# Mutating a minibinder against the UPF0102 protein KDK36_16660

The target was the UPF0102 protein KDK36_16660 from a Leptospiraceae bacterium.

Target sequence: MSTTSAGKEGEVLAVQYLLQLGHSVLEQNFRNKTGEIDIISLKEGTIFFVEVKTWQKNFIHPLESFTNSKMNKMRNLAGYFFYKKNWKERDYLVSFCLIFINRGEVEFHKDLF

Starting minibinder: KLSPEQKLEKNAYKIVGEINYIARSKKDPKSVDPEKILKKNGVSSIEDYELIVERFQRIVDNFGEADPNWEGMKYLLKRLKELLEEAKQ

Predicted structure:
């Protein structure tokens, strides 16, 4: 769970945004020893693994956080999620995503990898 | 649980994910040969090519110019579109 006020507010906005789009939120702050996925949601047979970033004054482009190292960690966490749920990954479409909270506006970047 | 159409999408997503991952681990994305990856995965129908191009196009569009790999991703998208056109002939 985020320990900053801006981070907590960003995740609340991201959850609300996904709910308004018809997603079911399955997990928040899903983690293992190697990392964390901020939100996991489901809509129409697709499971969305979502990183949430909130704008800051010294803005670093949010997509720079999707290095190969980050993508591998998210893929491993997705596998761990399916294992923990006893769900078959082959039964779902999967999308790895960024939600960027840009001073109150929500940008939803789906299908990043 | 997936429909036959969704199963085709899932396979396309897997292949695109492989291409995307390899492209982002290379200094020169032109060294990536997407045709070999498509053949390895048994891609043969126009529908398969279309789904792969459509999915890869979405990745390029969703990252946009902010992508550190923008030029490489555009190059690979162009290559995939060329392969689709070749398959239609």
């Amino acid at each position: 769970m985020s320990t900053t006020s801006a981070g907590k507010e960003g995740e609340v906005l991201a959850v609300q945004y996904l709910l308004q789009l018809g997603h079911s939120v399955l997990e928040q702050n899903f983690r293992n020893k190697t990392g964390e996925i901020d939100i996991i949601s489901l809509k129409e047979g697709t499971i969305f693994f979502v990183e949430v970033k909130t704008w800051q004054k010294n803005f670093i482009h949010p997509l720079e956080s999707f290095t190969n190292s980050k993508m591998n960690k998210m893929r491993n966490l997705a596998g761990y999620f399916f294992y923990k749920k006893n769900w078959k990954e082959r039964d779902y479409l999967v999308s790895f995503c960024l939600i960027f909270i840009n001073r109150g506006e929500v940008e939803f970047h789906k299908d990043l990898f | 649980k997936l429909s036959p159409e969704q199963k085709l999408e899932k396979n396309a997503y897997k292949i695109v994910g492989e291409i995307n991952y390899i492209a982002r681990s290379k200094k020169d994305p032109k060294s990536v040969d997407p045709e070999k990856i498509l053949k390895k995965n048994g891609v043969s129908s126009i529908e398969d090519y279309e789904l792969i191009v459509e999915r890869f196009q979405r990745i390029v569009d969703n990252f946009g110019e902010a992508d550190p790999n923008w030029e490489g991703m555009k190059y690979l998208l162009k290559r995939l579109k060329e392969l689709l056109e070749e398959a239609k002939q």

All structures and outcomes described here are computational predictions, and none was measured experimentally.

## Round 1: A66->Q

A66, in a binder loop, rested against target H61 and was changed to glutamine. The mutation was predicted to be tolerated without benefit, and the starting design remained the parent. Q66 only grazed target E64, suggesting that a flexible polar side chain found little to hold there.

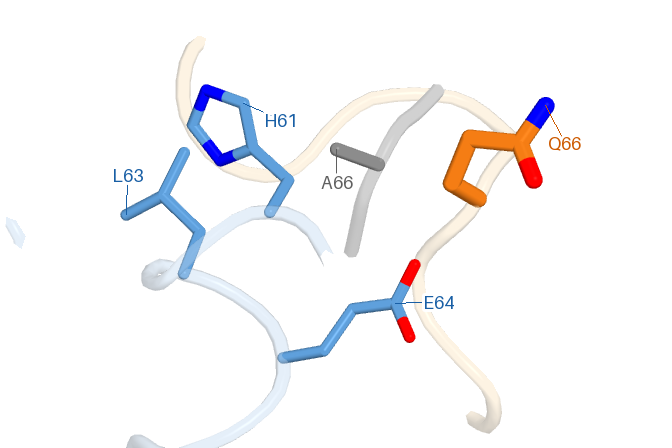
A66->Q beside target H61, L63 and E64, with the old side chain in gray, the new one in orange and target residues in blue. These views use one predicted model apiece and draw its polar contacts as dashes; the text counts only contacts that most of the models share.

## Round 2: R24->A + A66->I

Binder R24, on helix 1, lay against target M71 and hydrogen-bonded through its backbone to target N68. It became alanine, while A66, beside target H61, became isoleucine. The pair scored below the parent and was discarded. No reliable bound arrangement emerged, so neither mutation could be singled out.

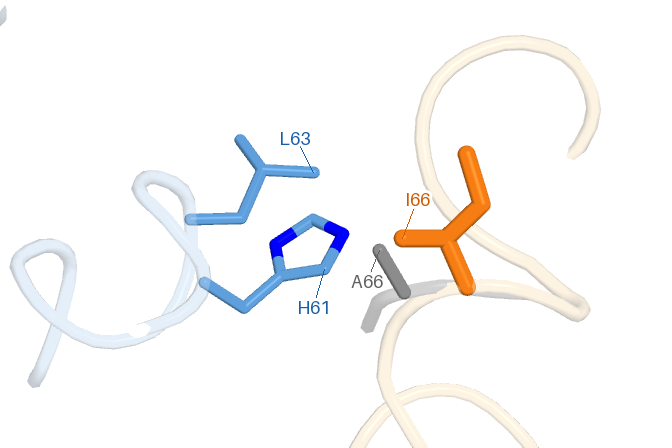
A66->I near target H61 and L63, with the variant superimposed on the parent's pose.

## Round 3: A66->V

Valine next replaced the binder alanine that touched target H61. This was predicted to strengthen binding, and the variant became the parent. V66 kept the contact with H61 and also reached target L63. A compact, branched hydrocarbon probably covered this patch better than either the smaller alanine or the polar glutamine.

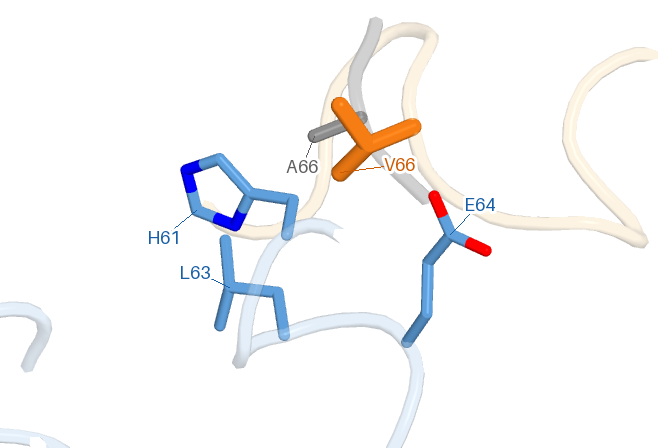
A66->V with target H61, L63 and E64.

## Round 4: Y21->H

In the new parent, Y21 on helix 1 leaned on target N68 and bonded to it through the binder backbone. Substituting histidine was expected to reduce affinity, and tyrosine was retained. H21 made only glancing contact with target N68 and N72, perhaps because its smaller ring spanned the gap poorly.

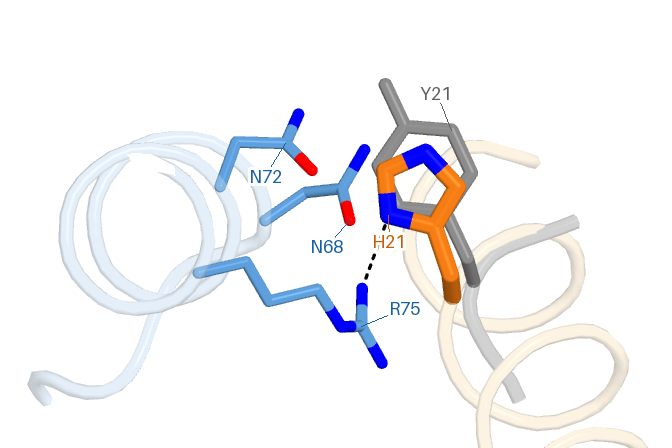
Y21->H with target N68, N72 and R75.

## Round 5: Y21->E

The same binder tyrosine, seated against target N68, was changed to glutamate. The variant scored far below the parent and was dropped. It could not be placed on the target with confidence. Together with the histidine result, this suggested that the position favored a large aromatic ring over smaller polar or charged groups.

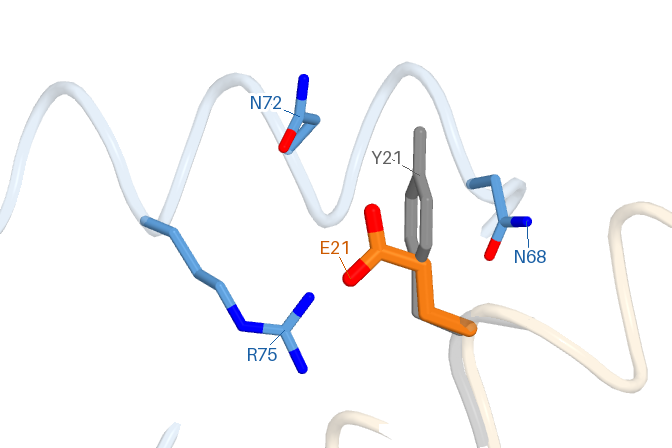
Y21->E overlaid on the parent's pose, near target N68, N72 and R75.

## Round 6: R24->T

Threonine replaced binder R24, which lay against target M71. The mutation was predicted to weaken binding and was not kept. T24 touched target N68 and hydrogen-bonded to N72, but the binder shifted, and its R55 lost a salt bridge to target D111. Although new contacts formed elsewhere, the long arginine may have supported a better overall seating.

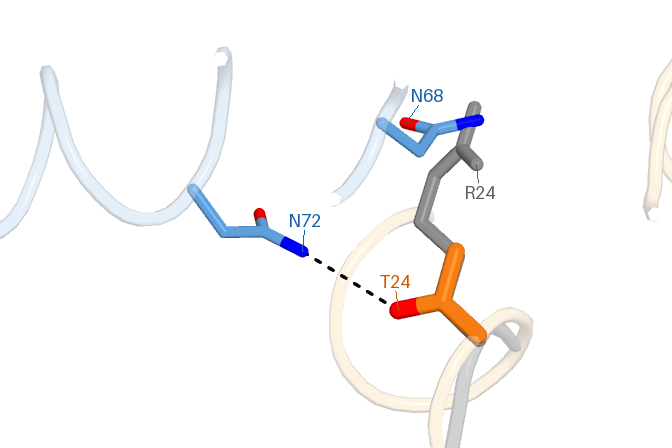
R24->T with target N68 and N72, the parent binder superimposed on the new pose.

## Round 7: F63->E

Binder F63, on helix 3, sat among target L63, F66, M71 and L112. Its replacement by glutamate was predicted to be severely damaging, and the parent stood. No dependable complex was obtained. The likely cause was the exchange of a nonpolar ring for a carboxylate, which is costly to strip of water in a hydrophobic pocket.

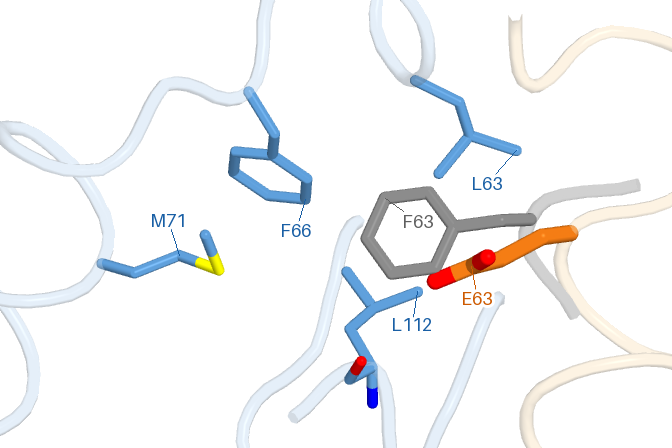
F63->E among target L63, F66, M71 and L112.

## Round 8: G17->F + R55->N

Binder G17, on helix 1, scarcely reached target R75, whereas R55, on helix 3, formed a salt bridge with target D111 and a hydrogen bond to the F113 backbone. They became phenylalanine and asparagine, respectively. The combination scored far below the parent and was rejected. Its placement was uncertain; crowding by the new ring, loss of the charge pair, or both could have been responsible.

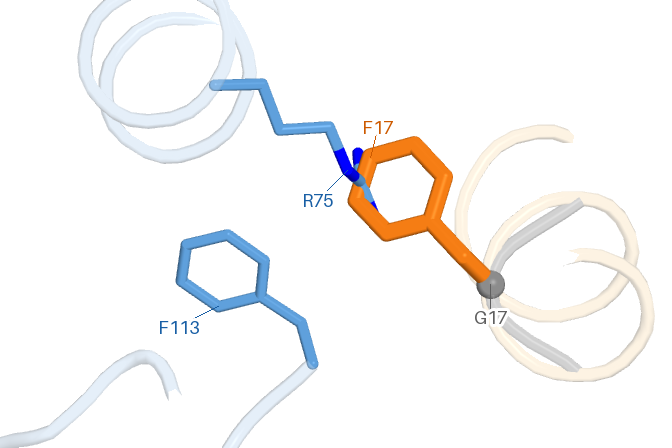
G17->F near target R75 and F113, with the variant overlaid on the parent's pose.

## Round 9: Q6->Y

Q6, early in binder helix 1, only brushed target L93. Tyrosine in its place was expected to reduce affinity sharply and was not adopted. The variant had no well-defined binding mode, and the slight original contact did not explain so large an effect.

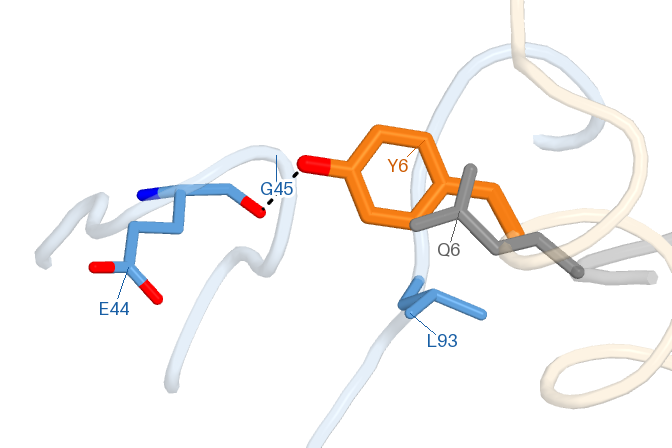
Q6->Y with target E44, G45 and L93.

## Round 10: F63->W

Binder F63, in the pocket lined by target L63, F66, M71 and L112, was enlarged to tryptophan. Predicted to be advantageous, the mutation was carried forward. W63 retained these neighbors and added a hydrogen bond to the L112 backbone, which binder N20 also engaged. The indole probably suited the site by combining a broad nonpolar face with an NH donor that phenylalanine lacks.

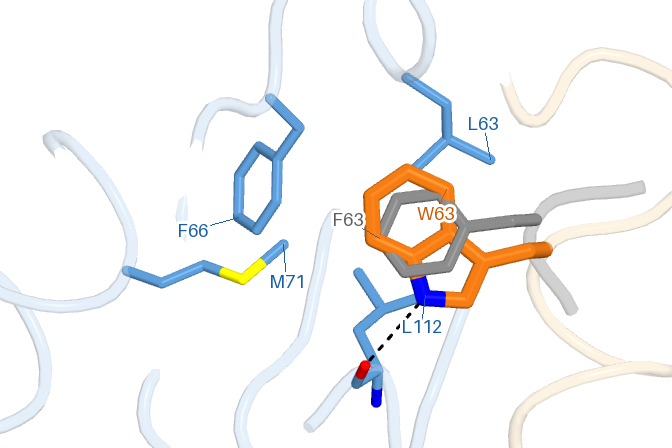
F63->W among target L63, F66, M71 and L112.

## Round 11: R55->M

Methionine replaced binder R55, the partner of target D111 and the F113 backbone. This variant scored below the parent and was set aside. M55 made no persistent contact with the target, and new contacts from binder Y13 to target V94 and F113 apparently failed to compensate. A long side chain seemed insufficient without arginine's charge and hydrogen-bond donors.

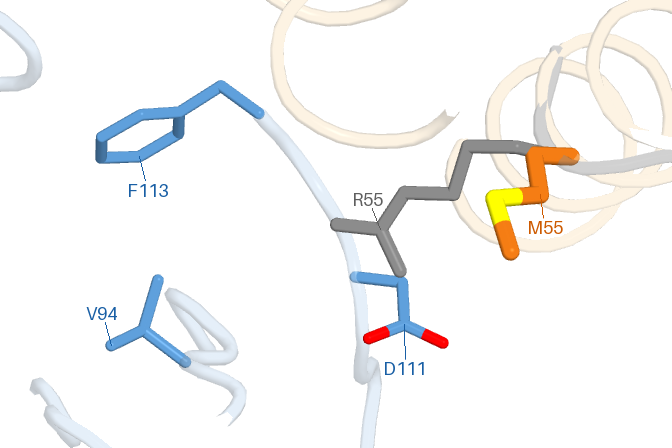
R55->M with target V94, D111 and F113.

## Round 12: Y13->F

Binder Y13, on helix 1, rested on target L93 and was converted to phenylalanine. The variant scored about level with the parent, which was retained. F13 met L93 as before, implying that the tyrosine hydroxyl had contributed little.

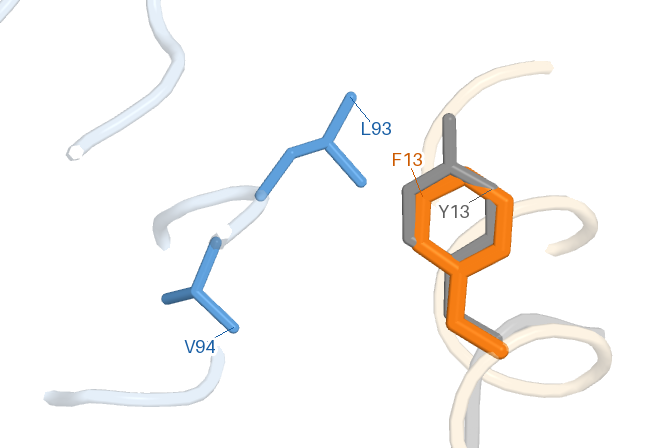
Y13->F beside target L93 and V94.

## Round 13: K1->L + W63->F

The binder's terminal K1, in marginal contact with target D91, became leucine, while W63, which occupied the hydrophobic pocket and bonded to target L112, reverted to phenylalanine. Together they were predicted to weaken binding greatly, and neither was kept. L1 remained peripheral, but F63 lacked both the hydrogen bond and the contact with target L63. Binder N20 and Y21 also lost their holds on target L112 and N68, respectively. Round 10 suggested that the reversion contributed, although an effect of K1->L could not be excluded.

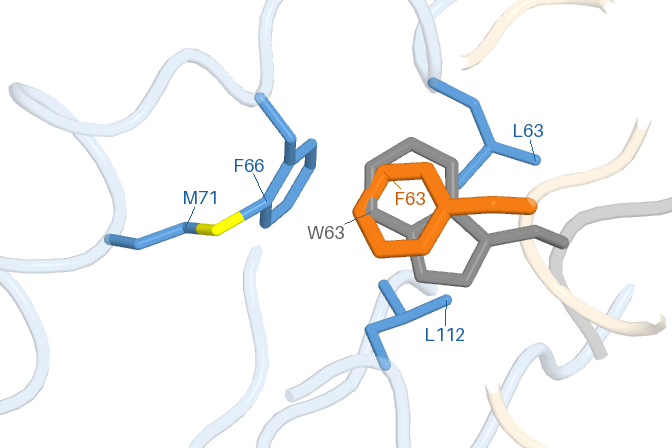
W63->F among target L63, F66, M71 and L112.

## Round 14: L2->R

L2, in the binder's N-terminal loop, nestled against target D91 and Y92. Arginine here was predicted to be highly damaging, so leucine stayed. R2 touched target R90 and D91 and hydrogen-bonded to the R90 backbone, but no longer met Y92. Nonpolar contact with that tyrosine may have mattered more than the added bond.

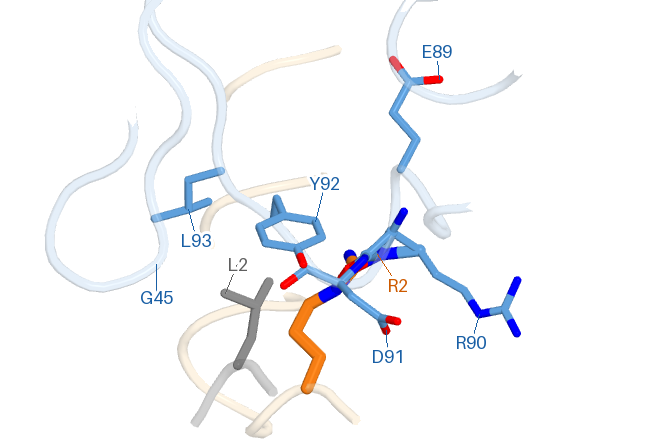
L2->R with target E89, R90, D91, Y92 and L93.

## Round 15: Y13->E + I59->S

Binder Y13, against target L93, became glutamate, and I59, on helix 3 against target L112, became serine. The pair was expected to enhance affinity substantially and gave the new parent. E13 contacted target L93 and V94 and hydrogen-bonded to the V94 backbone, while S59 bonded to the backbones of target D111 and L112.

Elsewhere, binder R55 gained a bond to the V94 backbone, N20 met target F113, and Y21 exchanged target N68 for R75. Satisfying exposed main-chain groups plausibly outweighed the loss of hydrophobic bulk, but neither mutation was tested alone, so the gain belonged to the pair.

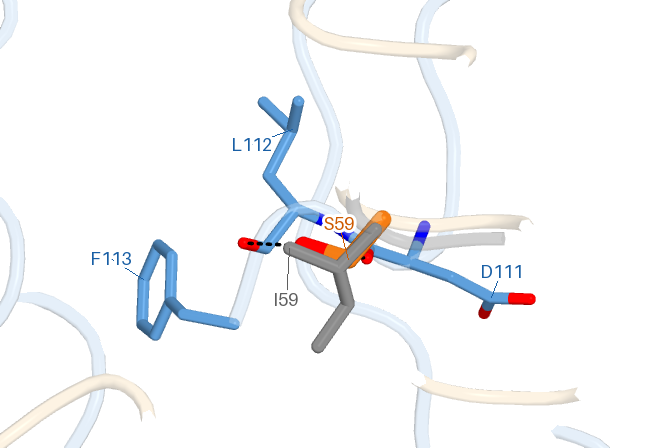
I59->S beside target D111, L112 and F113.

## Round 16: E9->L

Binder E9, on helix 1, lay alongside target L93 and was changed to leucine. Predicted binding was essentially unchanged, and the parent kept glutamate. L9 also touched L93, suggesting that this contact did not depend on charge and gained little from added hydrophobicity.

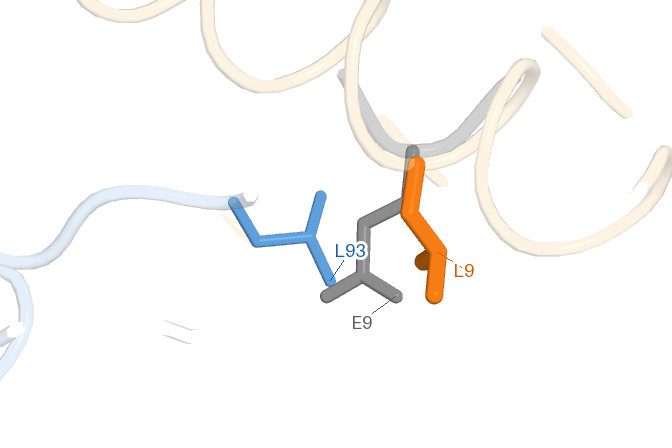
E9->L next to target L93.

## Round 17: R24->K + R55->E

Lysine replaced binder R24, which contacted target N68 and M71, and glutamate replaced R55, which engaged target D111 and the V94 backbone. The double mutant scored far below the parent and was discarded. No trustworthy pose was found. Repulsion between E55 and target D111 was a plausible cause, though the lysine's share could not be separated.

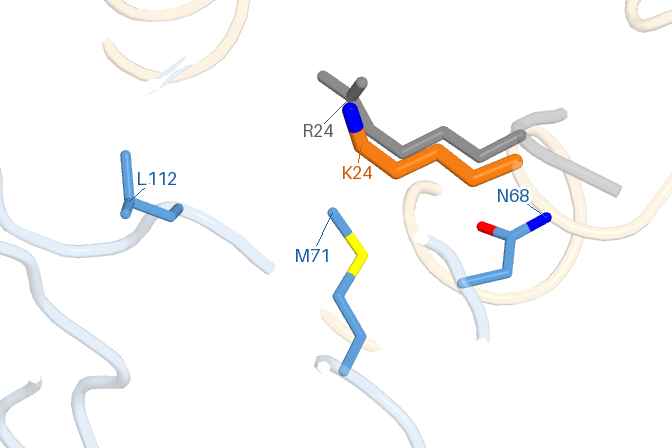
R24->K with target N68, M71 and L112.

## Round 18: V66->I

Binder V66, against target H61 and L63, was extended to isoleucine. The mutation was predicted to be tolerated but offered no clear gain, and valine remained. I66 preserved both contacts and also reached target E64, so either branched residue seemed adequate. In hindsight, this made R24->A the likelier source of the loss in round 2, although the parents differed.

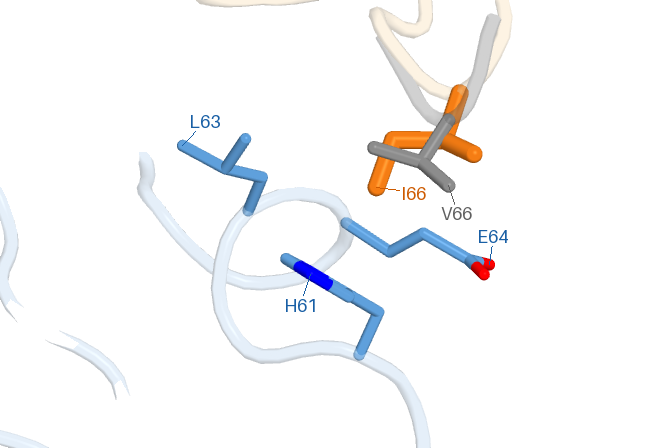
V66->I with target H61, L63 and E64.

## The final design and the target's preferences

The best design arose in round 15 and carried Y13->E + I59->S + F63->W + A66->V. It scored far above the starting minibinder, and its interface was predicted with confidence.

Final sequence: KLSPEQKLEKNAEKIVGEINYIARSKKDPKSVDPEKILKKNGVSSIEDYELIVERFQRSVDNWGEVDPNWEGMKYLLKRLKELLEEAKQ

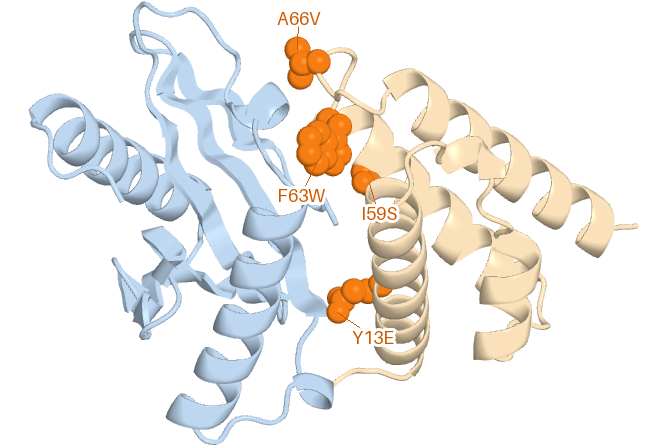
The final complex, with the target in pale blue, the binder in pale orange and side chains that differ from the start as orange spheres.

The predictions favored a hydrophobic anchor supported by hydrogen bonds to the target's backbone. Tryptophan at binder position 63 supplied both, occupying the pocket of target L63, F66, M71 and L112 while bonding to the L112 main chain. Valine or isoleucine at position 66 extended the nonpolar contact over target H61 and L63. Binder E13 and S59, favored as a pair, addressed the backbone at target V94, D111 and L112, and the unmutated N20 and N62 made further backbone bonds near the target's C-terminus.

Around this core, the predictions favored keeping arginine at binder position 55 opposite target D111, arginine at 24 against target M71, tyrosine at 21, and leucine at 2 beside target Y92. They disfavored a carboxylate in the hydrophobic pocket, loss of the positive charge at 55, smaller replacements at 21 or 24, arginine at 2 and tyrosine at 6. Making positions 9 or 13 more hydrophobic brought no predicted benefit.